A lone tryptophan sits one residue from the C-terminus of the target, a putative cold-shock DNA-binding protein from Actinomycetes. It follows a helical region rich in nonpolar side chains, while the N-terminal part of the chain forms strands and loops.

Target sequence: MVQGKVIRFDEVRGYGFVAPDSGGDDVFIHVNDLEFDKRNLAVGAVVDFAVEDGDRGLKASTVTLVTPAPASALAPAMASAAVGSGSAAPAPAFLPPLSDVGSRPDGDGPSERELAVEVTEVLLAAVPTLTAEQVLATRGAFVAVARSHGWV

Starting design, a 90-residue minibinder: SEALRAMARALQGLSESELISLFKALVSLAGIYNARRAARSSSSGSPSSDEDFEEFVEQMAEVFAEAIFGDDEEGKEEFKRFLRELARRQ

Predicted starting complex, target first:
């Protein structure tokens, strides 16, 4: 039996990953292998599991809960409930995020700025529960790829 | 591709529904900008445009698969196949 901490869990798809305390590669967990209620499995939970020698890589079996993840009262992204509509305002102050694209030295200024604005709008419209960090990282990567393809 | 790795790390923790919505939105927007490049630049050949768009789809599929599966190559390939099909249906 190996102990590890859950570093990622997708309860909708029923899988996650555990980082073993002993080190080594992350171990894949499927909710079908849990010996406890999957609702107690969350990022930060400590679990005991048997590592199987599956040729497809390490996977956990017989997963038992050691320490549930701490229930942070503020962990629910309250922003998702409050922010579901707010970003649509056409305020000029919305522009400061564009300066975050300091890696645009050779782009067509208006096109690259237009891309950054459109990406931000599209991200918020598609998934309004995104954190600011997720929006900025996704926008940065999109702009970088767009520049490499000559779209801007 | 430090930006792509940062994106993959940032996307960890999103639900399947959120990831799929995000992927569709990014692919749709990429199609628009790929077409705008063709209109703004006289270098546009349909074949070159299609290759760039398909490469973008592969890059996004890799990022999203990495965010979910990490070192699980089999899971990554299966998820990338799923995402490619989504992109085709646009």
């Amino acid at each position: 039996m190996v102990q590890g901490k859950v570093i990622r869990f997708d309860e909708v798809r029923g899988y996650g990953f555990v980082a073993p305390d002993s080190g080594g590669d992350d171990v894949f967990i499927h909710v079908n292998d849990l010996e406890f209620d999957k609702r107690n499995l969350a990022v930060g939970a400590v679990v005991d599991f048997a590592v199987e020698d599956g040729d497809r890589g390490l996977k956990a079996s017989t997963v038992t809960l050691v320490t549930p993840a701490p229930a942070s009262a503020l962990a629910p992204a309250m922003a998702s409930a409050a922010v579901g509509s707010g970003s649509a305002a056409p305020a000029p102050a919305f522009l400061p995020p564009l300066s975050d694209v300091g890696s645009r030295p050779d782009g067509d200024g208006p096109s690259e700025r237009e891309l950054a604005v459109e990406v931000t709008e599209v991200l918020l419209a598609a998934v309004p529960t995104l954190t600011a960090e997720q929006v900025l990282a996704t926008r940065g990567a999109f702009v970088a790829v767009a520049r490499s393809h000559g779209w801007v | 591709s430090e930006a792509l790795r940062a994106m993959a790390r940032a996307l960890q923790g999103l639900s399947e529904s959120e990831l799929i919505s995000l992927f569709k939105a990014l692919v749709s927007l990429a199609g628009i900008y790929n077409a705008r490049r063709a209109a703004r630049s006289s270098s546009s050949g349909s074949p070159s445009s299609d290759e760039d768009f398909e490469e973008f789809v592969e890059q996004m599929a890799e990022v999203f698969a990495e965010a979910i599966f990490g070192d699980d190559e089999e899971g990554k390939e299966e998820f990338k196949r799923f995402l490619r099909e989504l992109a085709r249906r646009q």

All structures and effects below were computed by a structure prediction model, and real binding may differ. At the start, the binder's first three helices lay against the target's helical region and tail, including Phe142, Val145 and Trp151. Each step made replacements in the template, the best binder so far, and was compared with it.

The first step combined Ala30Asp, Arg37Lys and Glu66Tyr. Ala30 had rested against target Phe142 and Trp151, Arg37 had reached target residues 149 to 151, and Glu66 had no lasting partner. The modelled interface deteriorated, and the template stayed. The binder moved, Lys37 lost hold of the tail, and Asp30 lay near target Glu118, where like charges may have repelled.

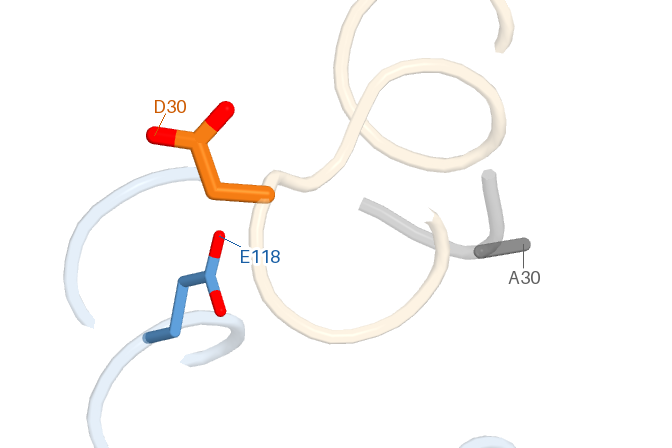
Ala30Asp beside target Glu118, with the old side chain gray, the new one orange and target residues blue. Each close-up shows one of several predicted models, with close polar atoms joined by dashes; the text follows the consensus of the predictions, so the two can differ.

Glu55Ser shortened a third-helix residue lying against target His149. The predicted effect was neutral, so it was not kept. The binder shifted and serine only grazed the histidine, suggesting that this contact mattered little.

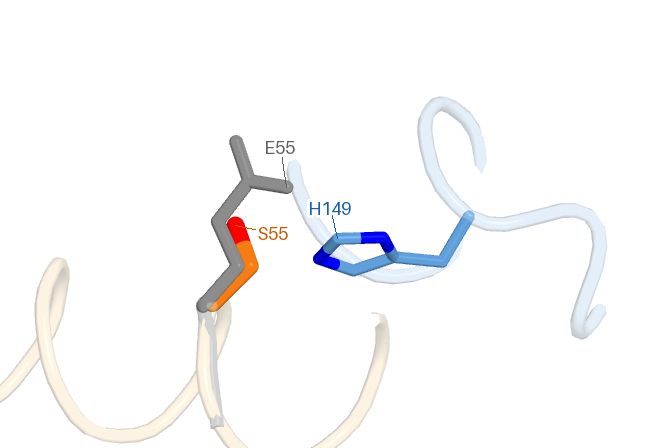
Glu55Ser near target His149.

Next came Ala3Pro, Ser21Arg and Ile68Tyr. Ala3 had touched target Ala141, Ser21 had brushed target Ala126 and Val127, and Ile68 had skimmed target Tyr15. The calculation favored the set, which became the template. In the altered pose, Pro3 covered target Ala141 and Ala144, Arg21 hydrogen-bonded to the target's Ala126 backbone, and Tyr68 had no stable partner. Binder Glu16 and Phe82 also reached target Phe28. No single replacement could be credited.

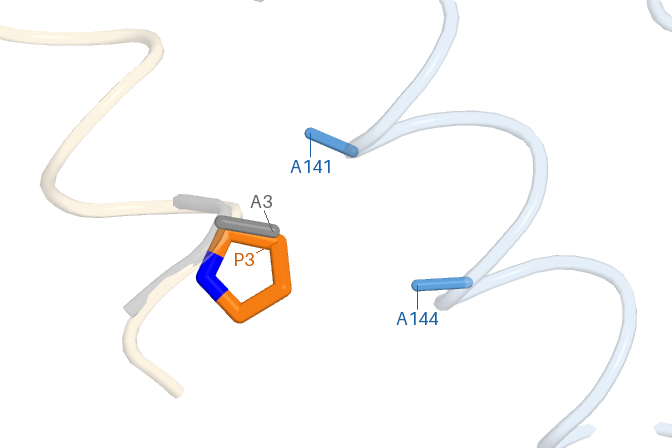
Ala3Pro with target Ala141 and Ala144.

Asp72Phe replaced a loop residue that formed a salt bridge with target Arg13. The modelled interface improved, and the phenylalanine was carried forward. It lay against Tyr15 and Phe17 on the target's strands, with a backbone hydrogen bond to Tyr15. Burying exposed aromatic rings probably outweighed the lost ion pair. As the binder resettled, its Glu16 paired with target Arg56 and its Glu66 with target Arg13.

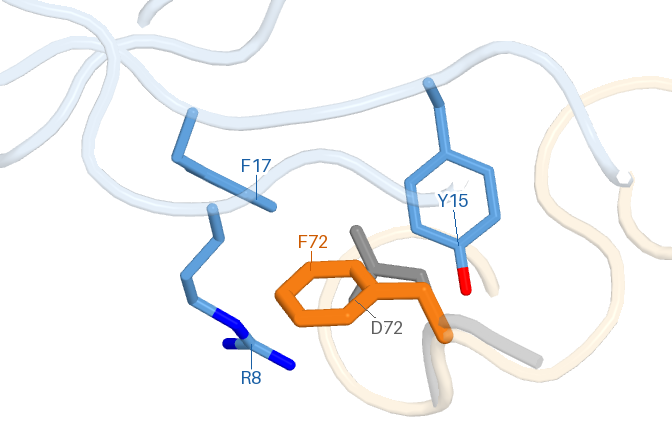
Asp72Phe with target Arg8, Tyr15 and Phe17.

In the fourth helix, Phe82His changed a ring that leaned on target Arg56. The calculation showed no real preference, and Phe82 stayed. Histidine made no persistent contact, so the original one was probably dispensable.

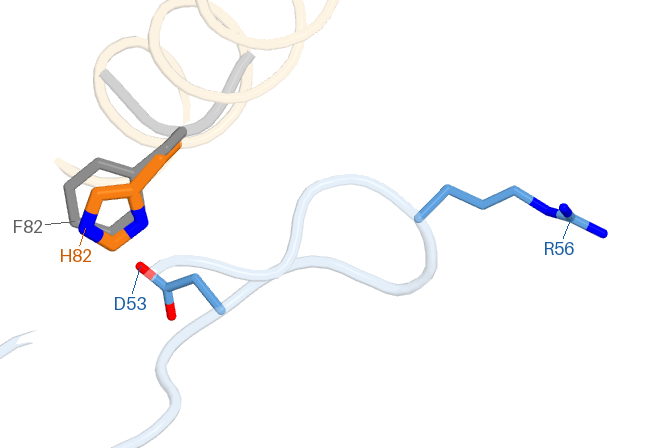
Phe82His with target Asp53 and Arg56.

Phe72Ala removed the ring lying on target Tyr15 and Phe17. This was expected to hurt and was dropped. Alanine reached nothing, the binder moved, and its Glu16 lost its salt bridges. Since phenylalanine outperformed both aspartate and alanine, the ring itself seemed to matter.

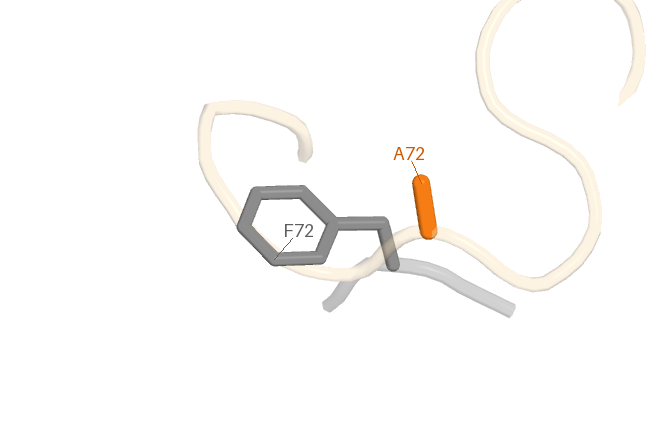
Phe72Ala, with no target residue near enough to draw.

Glu16Asp shortened the second-helix side chain that paired with target Arg56 and Lys59. The predicted effect was negative, leaving the template unchanged. In a shifted pose, aspartate bonded instead to the backbone of target Asp10. The charge was the same, so the missing methylene probably cost it the necessary reach.

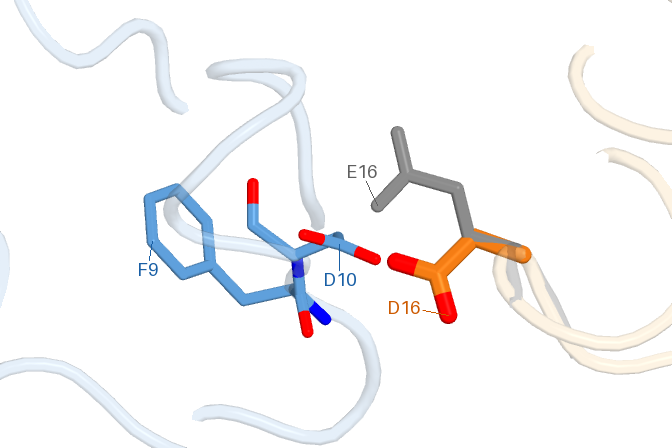
Glu16Asp with target Phe9 and Asp10.

Asn34Met, Ala67Tyr and Asp71Glu were made together. Asn34 had hydrogen-bonded to target Trp151, Ala67 had no regular partner, and Asp71 had grazed target Arg13 and Tyr15. The modelled interface deteriorated sharply, and all were discarded. Met34 still touched the tryptophan but without the hydrogen bond, and the other two only brushed the target. The binder also moved and lost its Glu16 salt bridges, so several causes were possible.

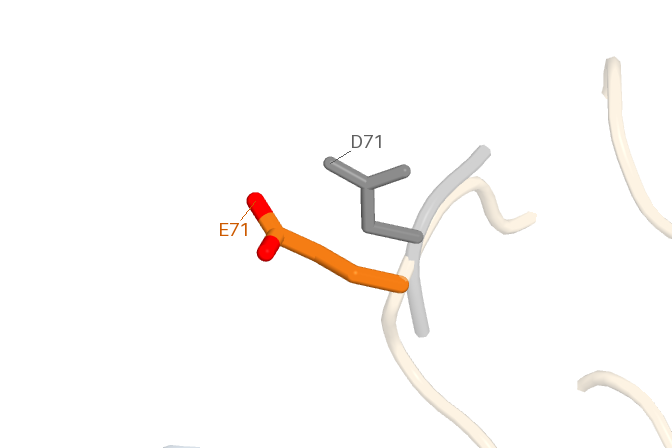
Asp71Glu, with no target residue within drawing range.

The following step joined Ala10Gly, Leu11Phe and Tyr33Lys. Ala10 had sat against target Gln134, and Leu11 had skimmed target Gln134 and Thr138. Tyr33 had covered target Leu115, Trp151 and Val152 while hydrogen-bonding to target Glu118. The calculation disfavored the combination, which was set aside. Gly10 kept only a backbone bond, and Phe11 found no partner. Lys33 formed a salt bridge with target Glu118 but covered less nonpolar surface, perhaps a poor exchange.

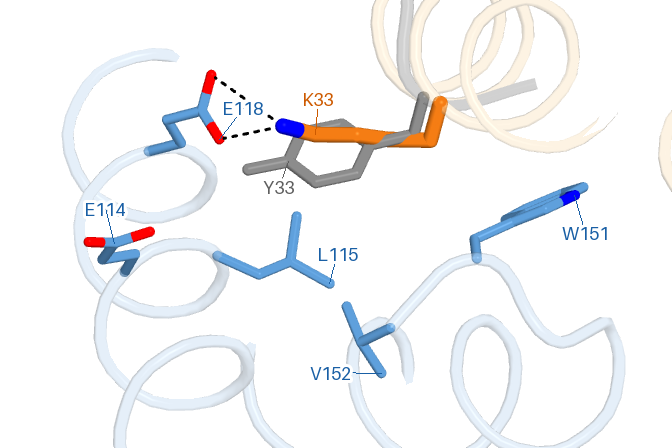
Tyr33Lys with target Glu114, Leu115, Glu118, Trp151 and Val152.

Ser15Thr added a methyl group to a loop residue in slight contact with target Asn32 and Asp33. The modelled interface was about as good as before, and serine remained. Threonine fitted against that asparagine, apparently to little benefit.

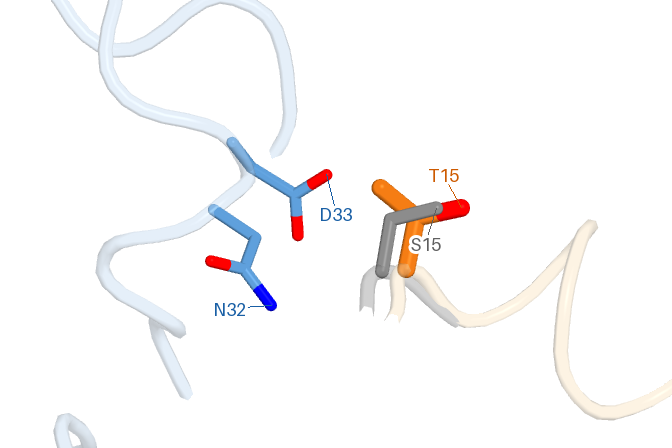
Ser15Thr with target Asn32 and Asp33.

Phe56Tyr added a hydroxyl to the third-helix ring nestled among target Phe142, Val145 and Trp151. It was expected neither to help nor to hurt, and was not adopted. Tyrosine kept the same partners, suggesting that either ring suited this surface.

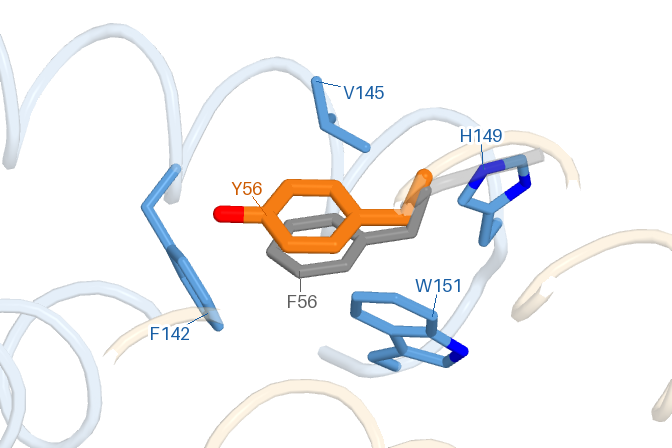
Phe56Tyr with target Phe142, Val145, His149 and Trp151.

Leu4Val, Asp52Tyr and Gln59Phe followed. Leu4 had grazed target Ala141 and Val145, Asp52 had touched target His149, and Gln59 had rested on target Val145. This variant was expected to be a weaker binder and went no further. Tyr52 added a backbone hydrogen bond with target His149, and Phe59 kept its partner. However, binder Val4 and Pro3 lost contact, so a loosened first helix may have been responsible.

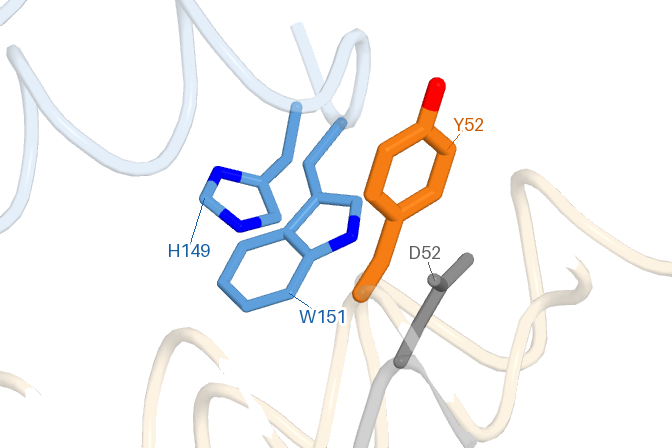
Asp52Tyr with target His149 and Trp151.

Another step brought together Ile20Val, Asp52Leu and Glu55Ser. Ile20 had no lasting target contact, while both acidic residues had touched target His149. The predicted effect was positive, and this became the template. Leu52 lay against the histidine and gained a backbone hydrogen bond, Ser55 only brushed it, and Val20 remained without a partner. Leucine may have suited this spot, but it was never isolated, and Tyr52 had made the same contacts in a disfavored variant.

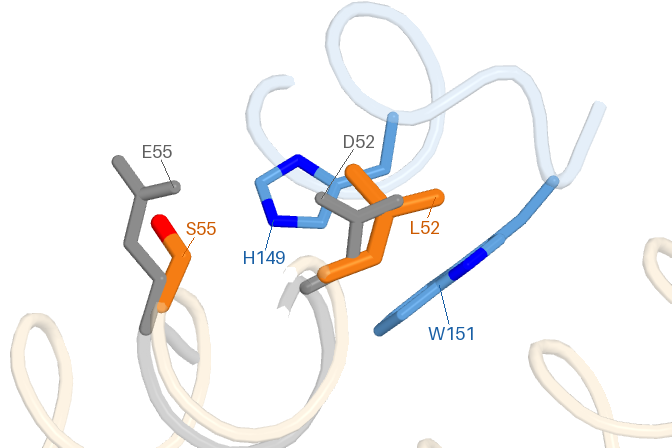
Asp52Leu and Glu55Ser with target His149 and Trp151.

Ala10Tyr, Arg40Met and Glu78Asn came next. Ala10 had adjoined target Gln134, while Arg40 and Glu78 had hydrogen-bonded to the backbones of target Gly150 and Gly57, respectively. Together they were expected to hurt, so none was retained. Tyr10 reached target Glu133 and Ala137, but both bonds to the glycines disappeared, which may have outweighed that gain.

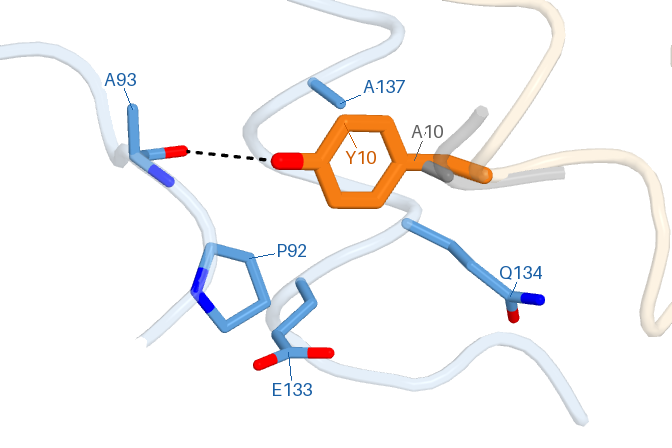
Ala10Tyr with target Pro92, Ala93, Glu133, Gln134 and Ala137.

Gln12Arg, Glu16Thr and Leu26Ile altered the first two helices. Gln12 had a backbone bond with target Asn32, Glu16 paired with target Arg56 and Lys59, and Leu26 spanned target Leu123, Thr138 and Phe142. The modelled interface deteriorated, and the template was kept. With the binder displaced, Arg12 merely grazed target Gln134, Thr16 lost its partners, and Ile26 retained only target Phe142. The result agreed with a need for a long acidic side chain at binder position 16, without isolating it.

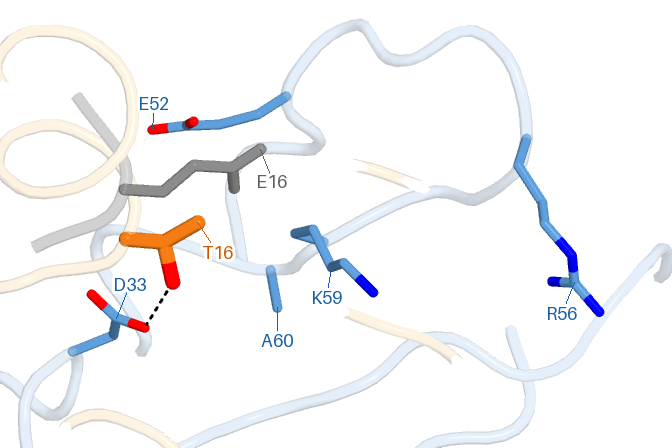
Glu16Thr with target Asp33, Glu52, Arg56, Lys59 and Ala60.

Ala10Lys, Leu14Tyr and Ala30Leu each enlarged a side chain. Ala10 had touched target Gln134, Leu14 target Leu130 and Asn32, and Ala30 target Phe142 and Trp151. The calculation strongly disfavored them, and they were abandoned. Lys10 moved to target Ala137, Tyr14 added a hydrogen bond to target Thr138, and Leu30 kept the alanine's partners. Yet the binder shifted, and its Leu26 and Leu29 lost contacts, as if added bulk had pushed the second helix out of place.

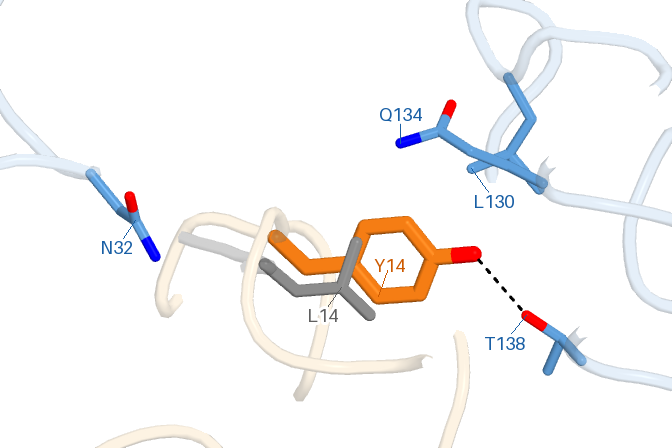
Leu14Tyr with target Asn32, Leu130, Gln134 and Thr138.

Ala30Gly, Tyr33Ile and Tyr68Phe each trimmed a side chain. Ala30 and Tyr33 had both touched target Trp151, and Tyr33 also bonded to target Glu118. Tyr68 had by now settled against target His30 and Lys59, hydrogen-bonding to target Asp33. The variant was expected to be a much weaker binder and was rejected. Gly30 made only faint contact, Ile33 lost the bond to the glutamate, and Phe68 moved to target Arg8 as the binder shifted. The missing hydroxyls and glycine's poor helix propensity could each have contributed.

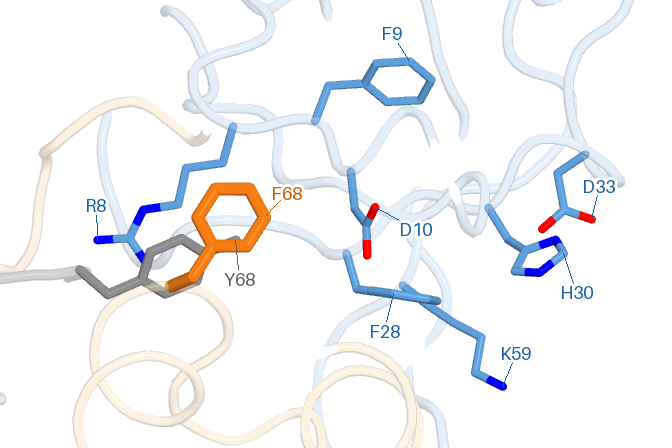
Tyr68Phe with target Arg8, Phe9, Asp10, Phe28, His30, Asp33 and Lys59.

Phe79Glu replaced a fourth-helix ring resting on target Arg56. The predicted effect was negative, and phenylalanine stayed. Glutamate did form a salt bridge with the arginine, but an exposed ion pair may have been worth less than a ring against that side chain.

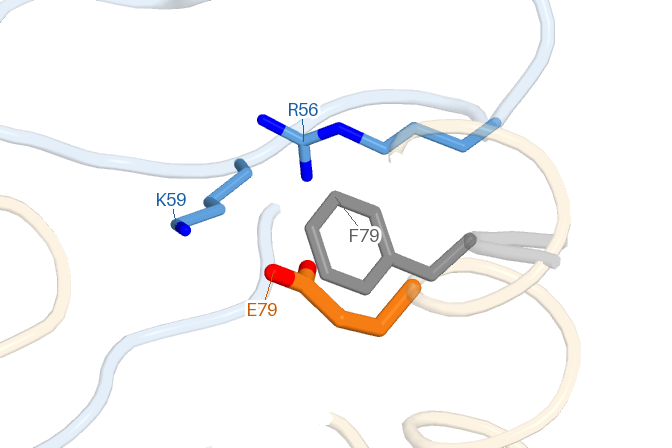
Phe79Glu with target Arg56 and Lys59.

The best design carried Ala3Pro, Ile20Val, Ser21Arg, Asp52Leu, Glu55Ser, Ile68Tyr and Asp72Phe. The calculation favored it over the start by a wide margin and modelled its interface with confidence.

Final sequence: SEPLRAMARALQGLSESELVRLFKALVSLAGIYNARRAARSSSSGSPSSDELFESFVEQMAEVFAEAYFGDFEEGKEEFKRFLRELARRQ

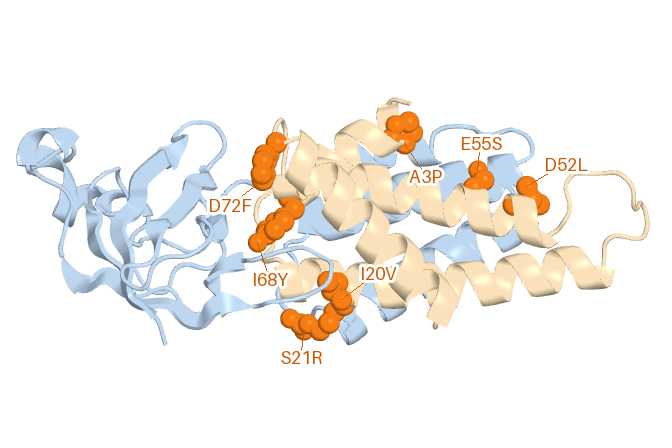
The final complex, with the target pale blue, the binder pale orange and side chains that differ from the start as orange spheres.

The predictions favored a binder that engaged both regions of this target. On the helices and tail, the favored design used leucines at binder positions 22, 26 and 29, alanine at 30, and phenylalanine at 56, where tyrosine served equally. Binder Tyr33, Asn34, Arg37 and Arg40 supplied hydrogen bonds around target Trp151. Support for keeping these polar residues and the alanine came only from combined replacements.

On the strands and loops, single replacements gave clearer guidance. The predictions favored an aromatic ring at binder position 72 against target Tyr15 and Phe17, glutamate at 16 to reach target Arg56 and Lys59, and phenylalanine over glutamate at 79. Binder Tyr68, bonded to target Asp33, also appeared worth keeping. The changes to avoid were shortening binder Glu16, removing the rings at 72 or 79, and probably altering Ala30 or Tyr33, even when a new salt bridge formed.